# Minibinder design against a DUF4892 domain-containing protein

The target was a DUF4892 domain-containing protein from a Gammaproteobacteria bacterium.

Target sequence: MSKLIKALIFFVAALSFPVHGDVGQLDSFPGAELKDKSTEPARSHMLVLGALEKVDRELRPENYKILSAKKSSYTYYLPEARQTSEVFEYYLNQLETIGDIEFDCKGRACGSSSYWANKIFNNAVLYGPEQFQNYAVFRTSSGWWTVYIGQRATRKIYAHLNHYLVDQKADEERI

Starting binder: QEQSEEHARDILRNLRAIVEDEGKLPDEKAEEYFERTIEAARQDPGGLPITEEEYQQLRSEFEKMVAEARQ

This is the structural model for those sequences.
Amino acid sequence: MSKLIKALIFFVAALSFPVHGDVGQLDSFPGAELKDKSTEPARSHMLVLGALEKVDRELRPENYKILSAKKSSYTYYLPEARQTSEVFEYYLNQLETIGDIEFDCKGRACGSSSYWANKIFNNAVLYGPEQFQNYAVFRTSSGWWTVYIGQRATRKIYAHLNHYLVDQKADEERI
Amino acid sequence: QEQSEEHARDILRNLRAIVEDEGKLPDEKAEEYFERTIEAARQDPGGLPITEEEYQQLRSEFEKMVAEARQ
């Protein structure tokens, strides 16, 4: 009887280990309004790991990684946000519990906000003055997250999050 | 009306920034950027509607910018 009880306790403790590599969904910033959501395979995708720089009259990331992943994209309007930095810290605090920051930048240090919005994210709603942008990339056990926060000239604040599920067997690509 | 003109001016500012960043744009890419910029402006809360006349003016101005960048 006591041997079975001890085995059950040990077995329950072992079940507390994460079995799946995926991480739970992030909590949205308070009052967030989802404007767009998509999930699709990304092949030979450029994951931006640095600020944008201009070399020989061409804008490009300082650093990047080419990956294939299942990409889930989320764009939020944030009517309750007062500053882009507030939203940025809200998401970073959560992501720090599941991964490690690989790169971040703030404001003008990120480079052209038009290039971020229109070329990197192909999402023109993110375009606004450069001083307000915030970007971060996190590496997790199952892939990557990116967070981009921008403020439009109308002062409306938007968040754009991408989740990259990188499975070496490419489970998503079999679908 | 003056709010409508400010909205159109902001849209043009974004379109101009795209051309300045990209330089020479293939027609396919230029069309994609234009339509996404218009859609983003339509989706912005509190934004004014874009009239058909404003849409055509914005398209004409953008096409000029793209053509000039190709020279």

All structures and outcomes here were computed, and none was confirmed by experiment.

## R13L

Binder residue R13, in helix 1, only grazed target Y127. Replacing it with leucine lowered predicted affinity, and the mutant could not be placed reliably on the target. Such a faint contact does not explain the loss, though this position may prefer a polar side chain.

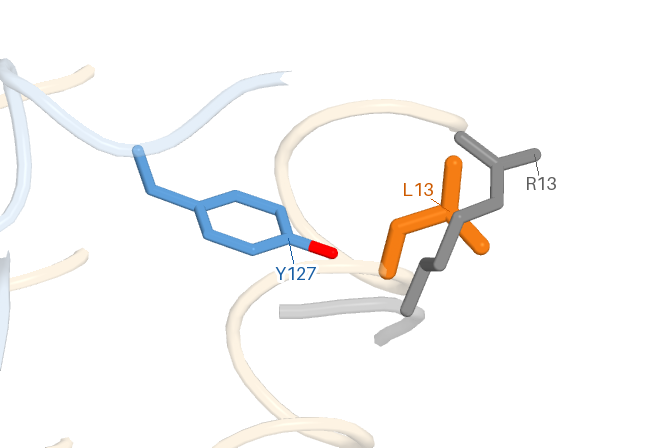
R13L beside target Y127, with the old side chain gray, the new one orange and target residues blue. In every panel, a dashed line is a polar contact in that particular model; the discussion ignores those that don't recur across predictions.

## D21L/D44N

In helix 1, D21 packed against target L59 and hydrogen-bonded to S112, S114 and the Y115 backbone. In helix 2, D44 formed a salt bridge with target R152 and hydrogen bonds to T154 and Y158. The mutant underperformed in silico, with no dependable pose. Asparagine cannot keep the salt bridge, but either change could be responsible.

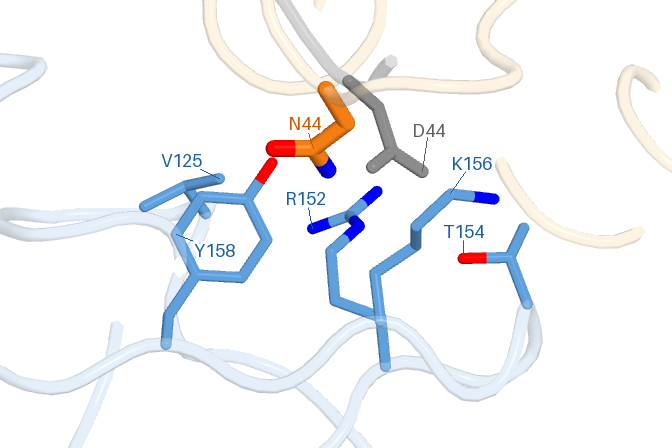
D44N overlaid on the earlier pose, near target R152, T154 and Y158.

## A17W/I18H

These helix 1 neighbors rested against the target, A17 on Y127 and I18 on N118. Predicted binding was reduced and the binder's placement became uncertain. Tryptophan may be too large for an alanine's space, and histidine puts a polar ring where a hydrocarbon packed.

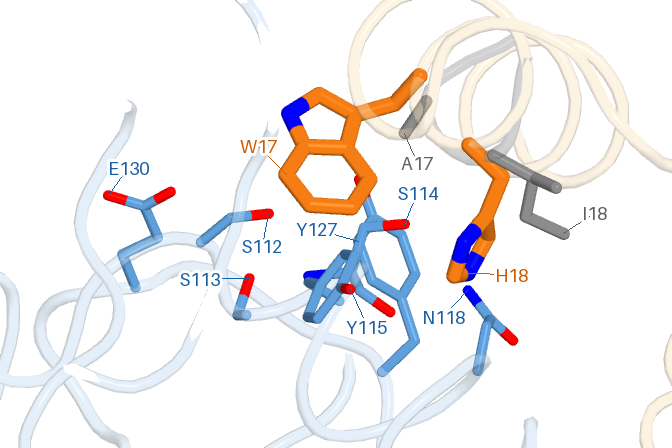
A17W/I18H overlaid on the earlier pose, near target Y115, N118 and Y127.

## A17Q/D44Y

Here the A17 contact with target Y127 was altered along with D44's bonds to target R152, T154 and Y158. Predicted affinity decreased, and no clear binding mode emerged. Both replacements are bulkier and tyrosine lacks the negative charge, so crowding or a lost salt bridge could account for it.

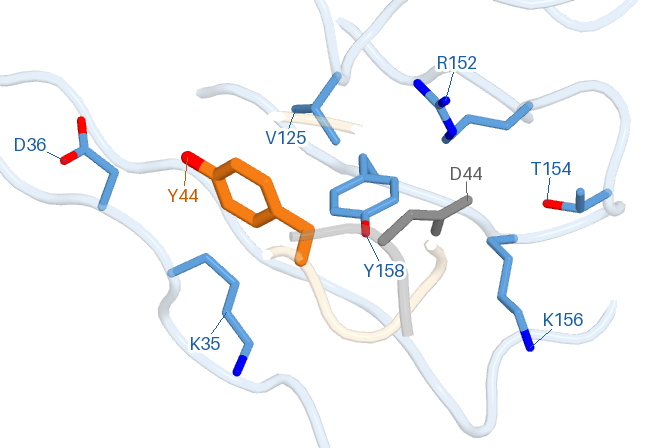
D44Y among target residues including R152, T154, K156 and Y158.

## Y33H/P45L

Both positions lay in helix 2, where Y33 leaned on target N118 and P45 on target Y77. Together, the changes were expected to hurt, leaving the pose unresolved. The smaller histidine may cover N118 less well, although its effect was not separated from the leucine's.

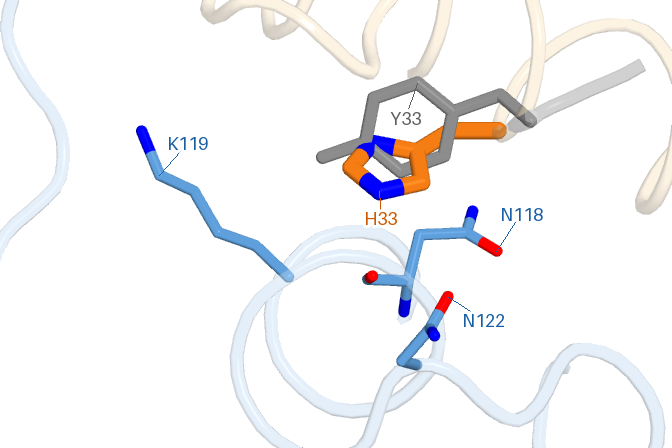
Y33H near target N118, K119 and N122.

## R36T/D44Y

R36 reached from helix 2 to hydrogen-bond with target loop residue N122, while D44 paired with target R152. The mutant had lower predicted affinity and no trustworthy pose. Threonine is probably too short to reach N122, so two polar anchors may have gone at once.

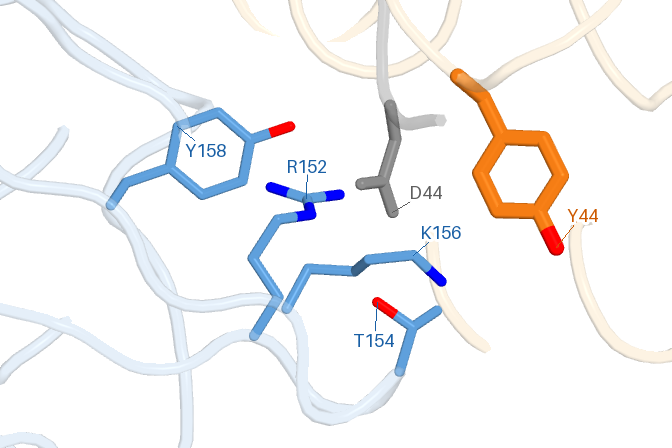
D44Y overlaid on the earlier pose, beside target R152, T154, K156 and Y158.

## R13I/T37A

R13 brushed target Y127, and T37 in helix 2 made similarly marginal contact with target A124. This pair underperformed in silico and gave no reliable complex. The contacts offer little explanation, but a hydrophobic residue at 13 had again accompanied a loss.

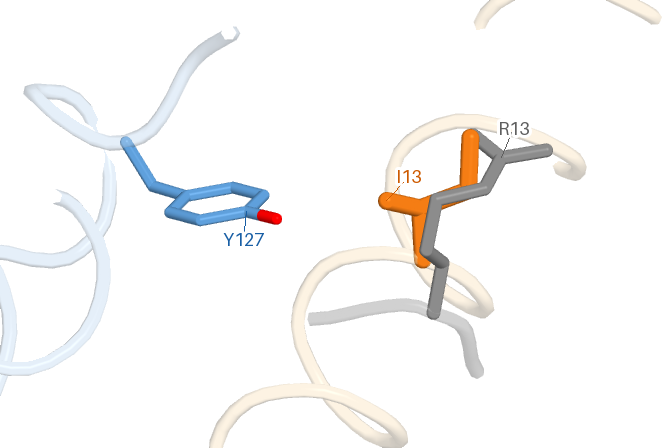
R13I next to target Y127.

## D21G/D44M

These changes replaced the aspartates that bonded to target S112, S114 and Y115 (D21) and to target R152, T154 and Y158 (D44). Predicted binding was reduced, with the docking left in doubt. Glycine offers no side chain and tends to loosen helices, while methionine cannot pair with arginine's charge.

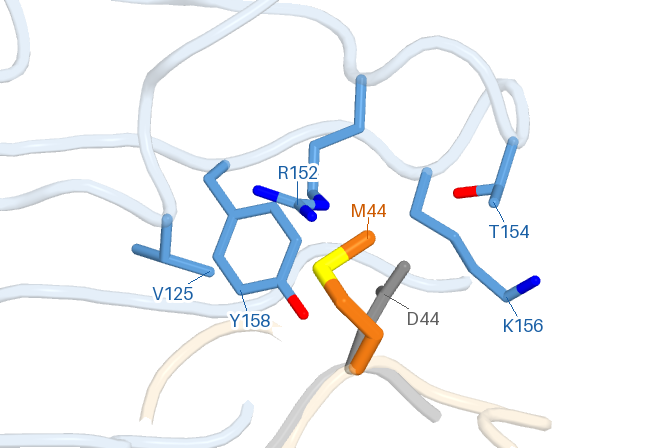
D44M overlaid on the earlier pose, near target R152, T154 and Y158.

## R13D/N14H

Next to R13 and its light touch on target Y127, N14 hydrogen-bonded to target N118 and packed on Y127. Predicted affinity increased, and this mutant replaced the starting binder as the working design. D13 still only skimmed Y127, whereas H14 kept both of asparagine's contacts and added packing on target A124. A ring that can hydrogen-bond plausibly suits this partly polar, partly aromatic patch, though D13 may also have contributed.

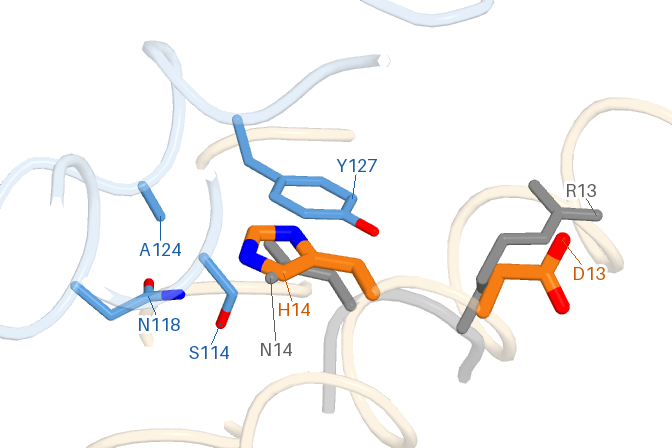
R13D/N14H with target S114, N118, A124 and Y127.

## D21M/A67E

D21 had contacted target L59, S112, S114 and Y115 in the starting pose, while A67 in helix 3 had no persistent partner. The mutant outperformed the working design in silico, and both changes were kept. M21 gave up the hydrogen bonds and lay along target helix residues S114, Y115, N118 and K119. E67 made no lasting contact, so the flexible methionine's packing is the likelier, but unproven, cause.

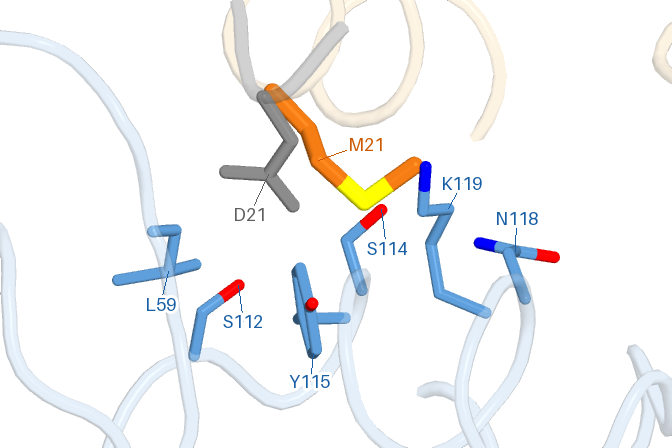
D21M with target L59, S112, S114, Y115, N118 and K119.

## D10T/M21K

D10 in helix 1 lightly touched target A153, and M21 covered the target helix from S114 to K119. Predicted affinity fell sharply, and the binder had no well-defined placement. Lysine would bring a positive charge close to target K119, a plausible repulsion, although D10T may share the blame.

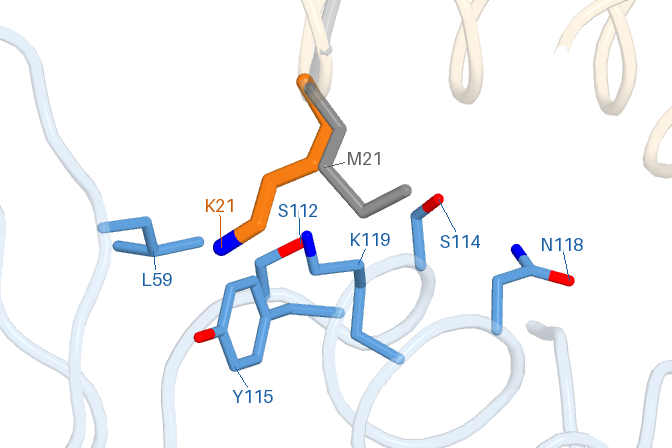
M21K overlaid on the earlier pose, near target S114, Y115, N118 and K119.

## P26S/P45I

P26 sat in a binder loop without steady target contact, and P45 packed against target Y77 and K156. Predicted binding was improved, so both changes joined the working design. S26 gained no partner, and I45 only grazed target T154 and K156. Binder D44, however, traded packing on K156 for a backbone hydrogen bond with it. Removing the adjacent proline may have let the backbone adjust.

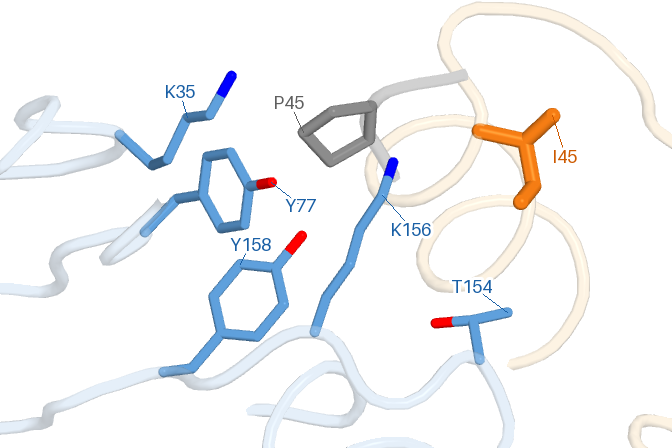
P45I near target Y77, T154, K156 and Y158.

## D10E/I18V

D10 now packed on target A153, and I18 on target N118. Predicted affinity was lower for the mutant. E10 preserved the A153 contact, but V18 made only glancing contact with target S114 and N118, suggesting that valine is too short to fill this spot.

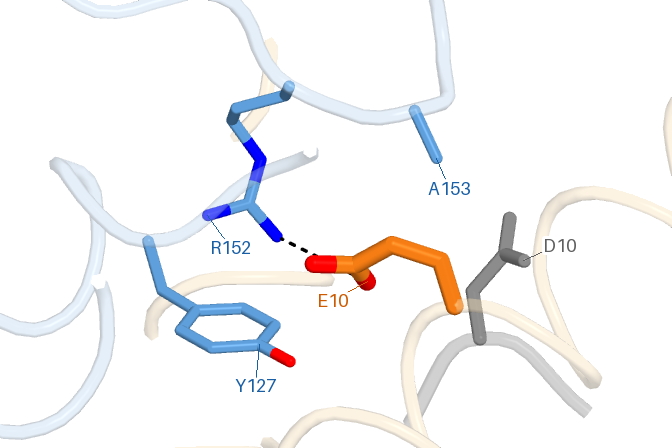
D10E with target Y127, R152 and A153.

## H14N

This change restored the original asparagine in place of H14, which hydrogen-bonded to target N118 and packed on A124 and Y127. Predicted affinity decreased substantially. N14 kept the N118 bond and Y127 contact, but exchanged packing on A124 for a hydrogen bond to its backbone.

Other contacts shifted too. Binder D10 left target A153 for a salt bridge with R152, and binder D44 gained a salt bridge with K156 while losing its T154 bond and its packing on R152. This single change showed that histidine mattered in the model, perhaps because its ring seats the binder better than extra polar bonds can.

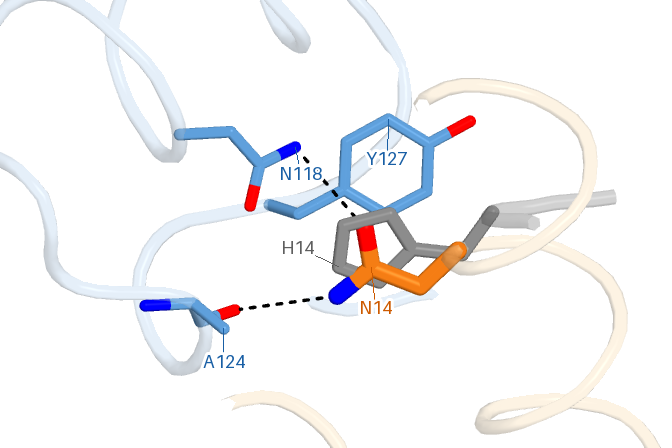
H14N with target N118, A124 and Y127.

## E63L

E63 lay in helix 3 and had no sustained contact with the target. Leucine there was expected to help, and it was carried forward. L63 found no target partner either, so the contacts do not explain the gain; an effect on the binder's own fold is possible.

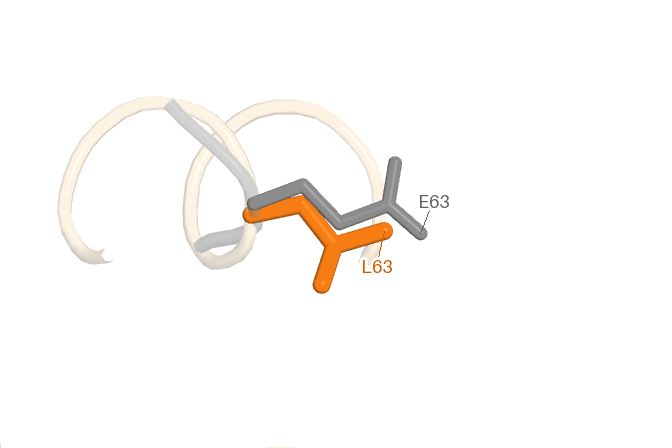
E63L, with no target residue close enough to be drawn.

## E32Q/I45P

E32 in helix 2 had no regular target partner, while I45 skimmed target T154 and K156. The mutant underperformed in silico. Q32 remained unengaged and P45 regained target Y77, but binder D44 lost its backbone hydrogen bond with K156 and its packing on R152 and Y158. This fits the idea that proline constrains its neighbor, though E32Q was not tested alone.

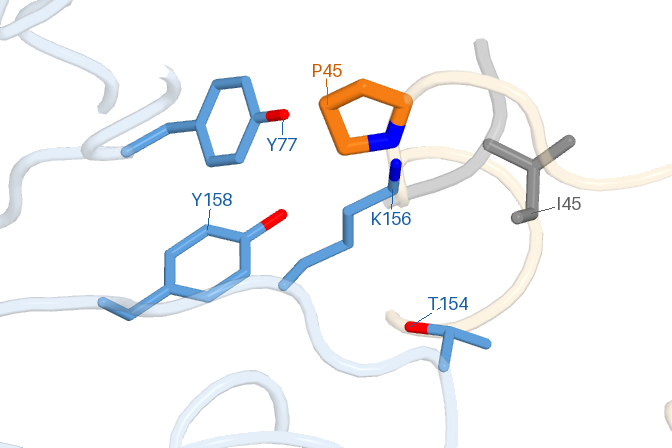
I45P near target Y77, T154, K156 and Y158.

## A17G/A40F

A17 sat against target Y127, and A40 in helix 2 against target A124 and V125. Predicted affinity was much lower, with no credible pose. Glycine removes a packing methyl group and phenylalanine probably overfills a tight space, so either could have disrupted the fit.

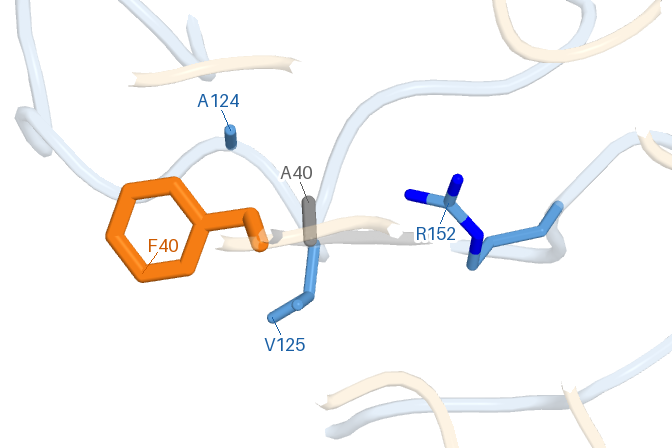
A40F with target A124, V125 and R152.

## A8L/R59L

Neither binder A8 in helix 1 nor binder R59 in helix 3 touched the target consistently. Predicted binding was greatly reduced. The leucines made no steady target contact, yet binder M21 lost its packing on target N118, and binder D44 its packing on target Y158. The changes may have shifted the binder's helices relative to one another.

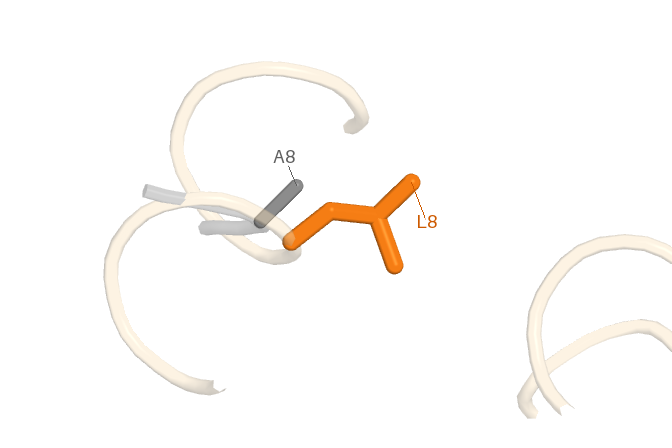
A8L, with no target residue near enough to be shown.

## Best design

The best design carried R13D/N14H/D21M/P26S/P45I/E63L/A67E. Its predicted affinity was far higher than the starting binder's, and its interface was modelled with confidence.

Final binder: QEQSEEHARDILDHLRAIVEMEGKLSDEKAEEYFERTIEAARQDIGGLPITEEEYQQLRSEFLKMVEEARQ

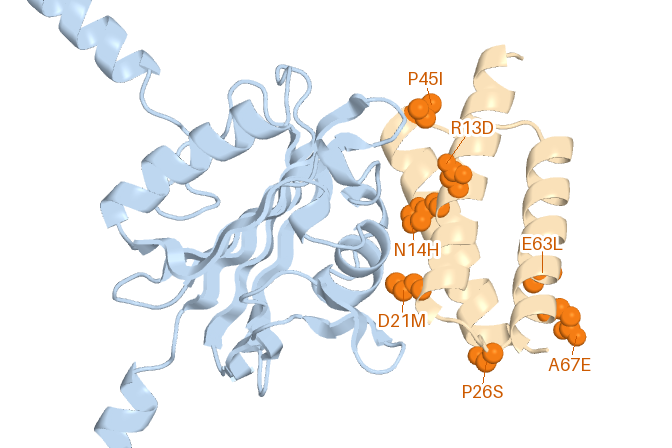
The final complex, with the target pale blue, the binder pale orange and the side chains that differ from the start as orange spheres.

## What this target wants

The predictions favored a binder whose first two helices surround target N118 and reach across to R152. Histidine at binder position 14 had the clearest support, combining a hydrogen bond to N118 with packing on A124 and Y127. Other preferences rested mostly on paired changes: flexible, uncharged methionine at 21 along the target helix, isoleucine at 18 and tyrosine at 33 against N118, and small alanines at 17 and 40 facing Y127 and A124/V125.

Among polar contacts, the predictions favored keeping binder D44 for target R152, T154, K156 and Y158, and binder R36 for target N122. Binder E22 also formed a salt bridge with target K119, but was never varied.

Mutants fared worse in silico with hydrophobic residues at 13, bulk at 17 or 40, glycine at 17 or 21, lysine at 21, no negative charge at 44, or proline restored at 45. Positions off the interface also mattered: predicted affinity rose with E63L and fell steeply with A8L/R59L.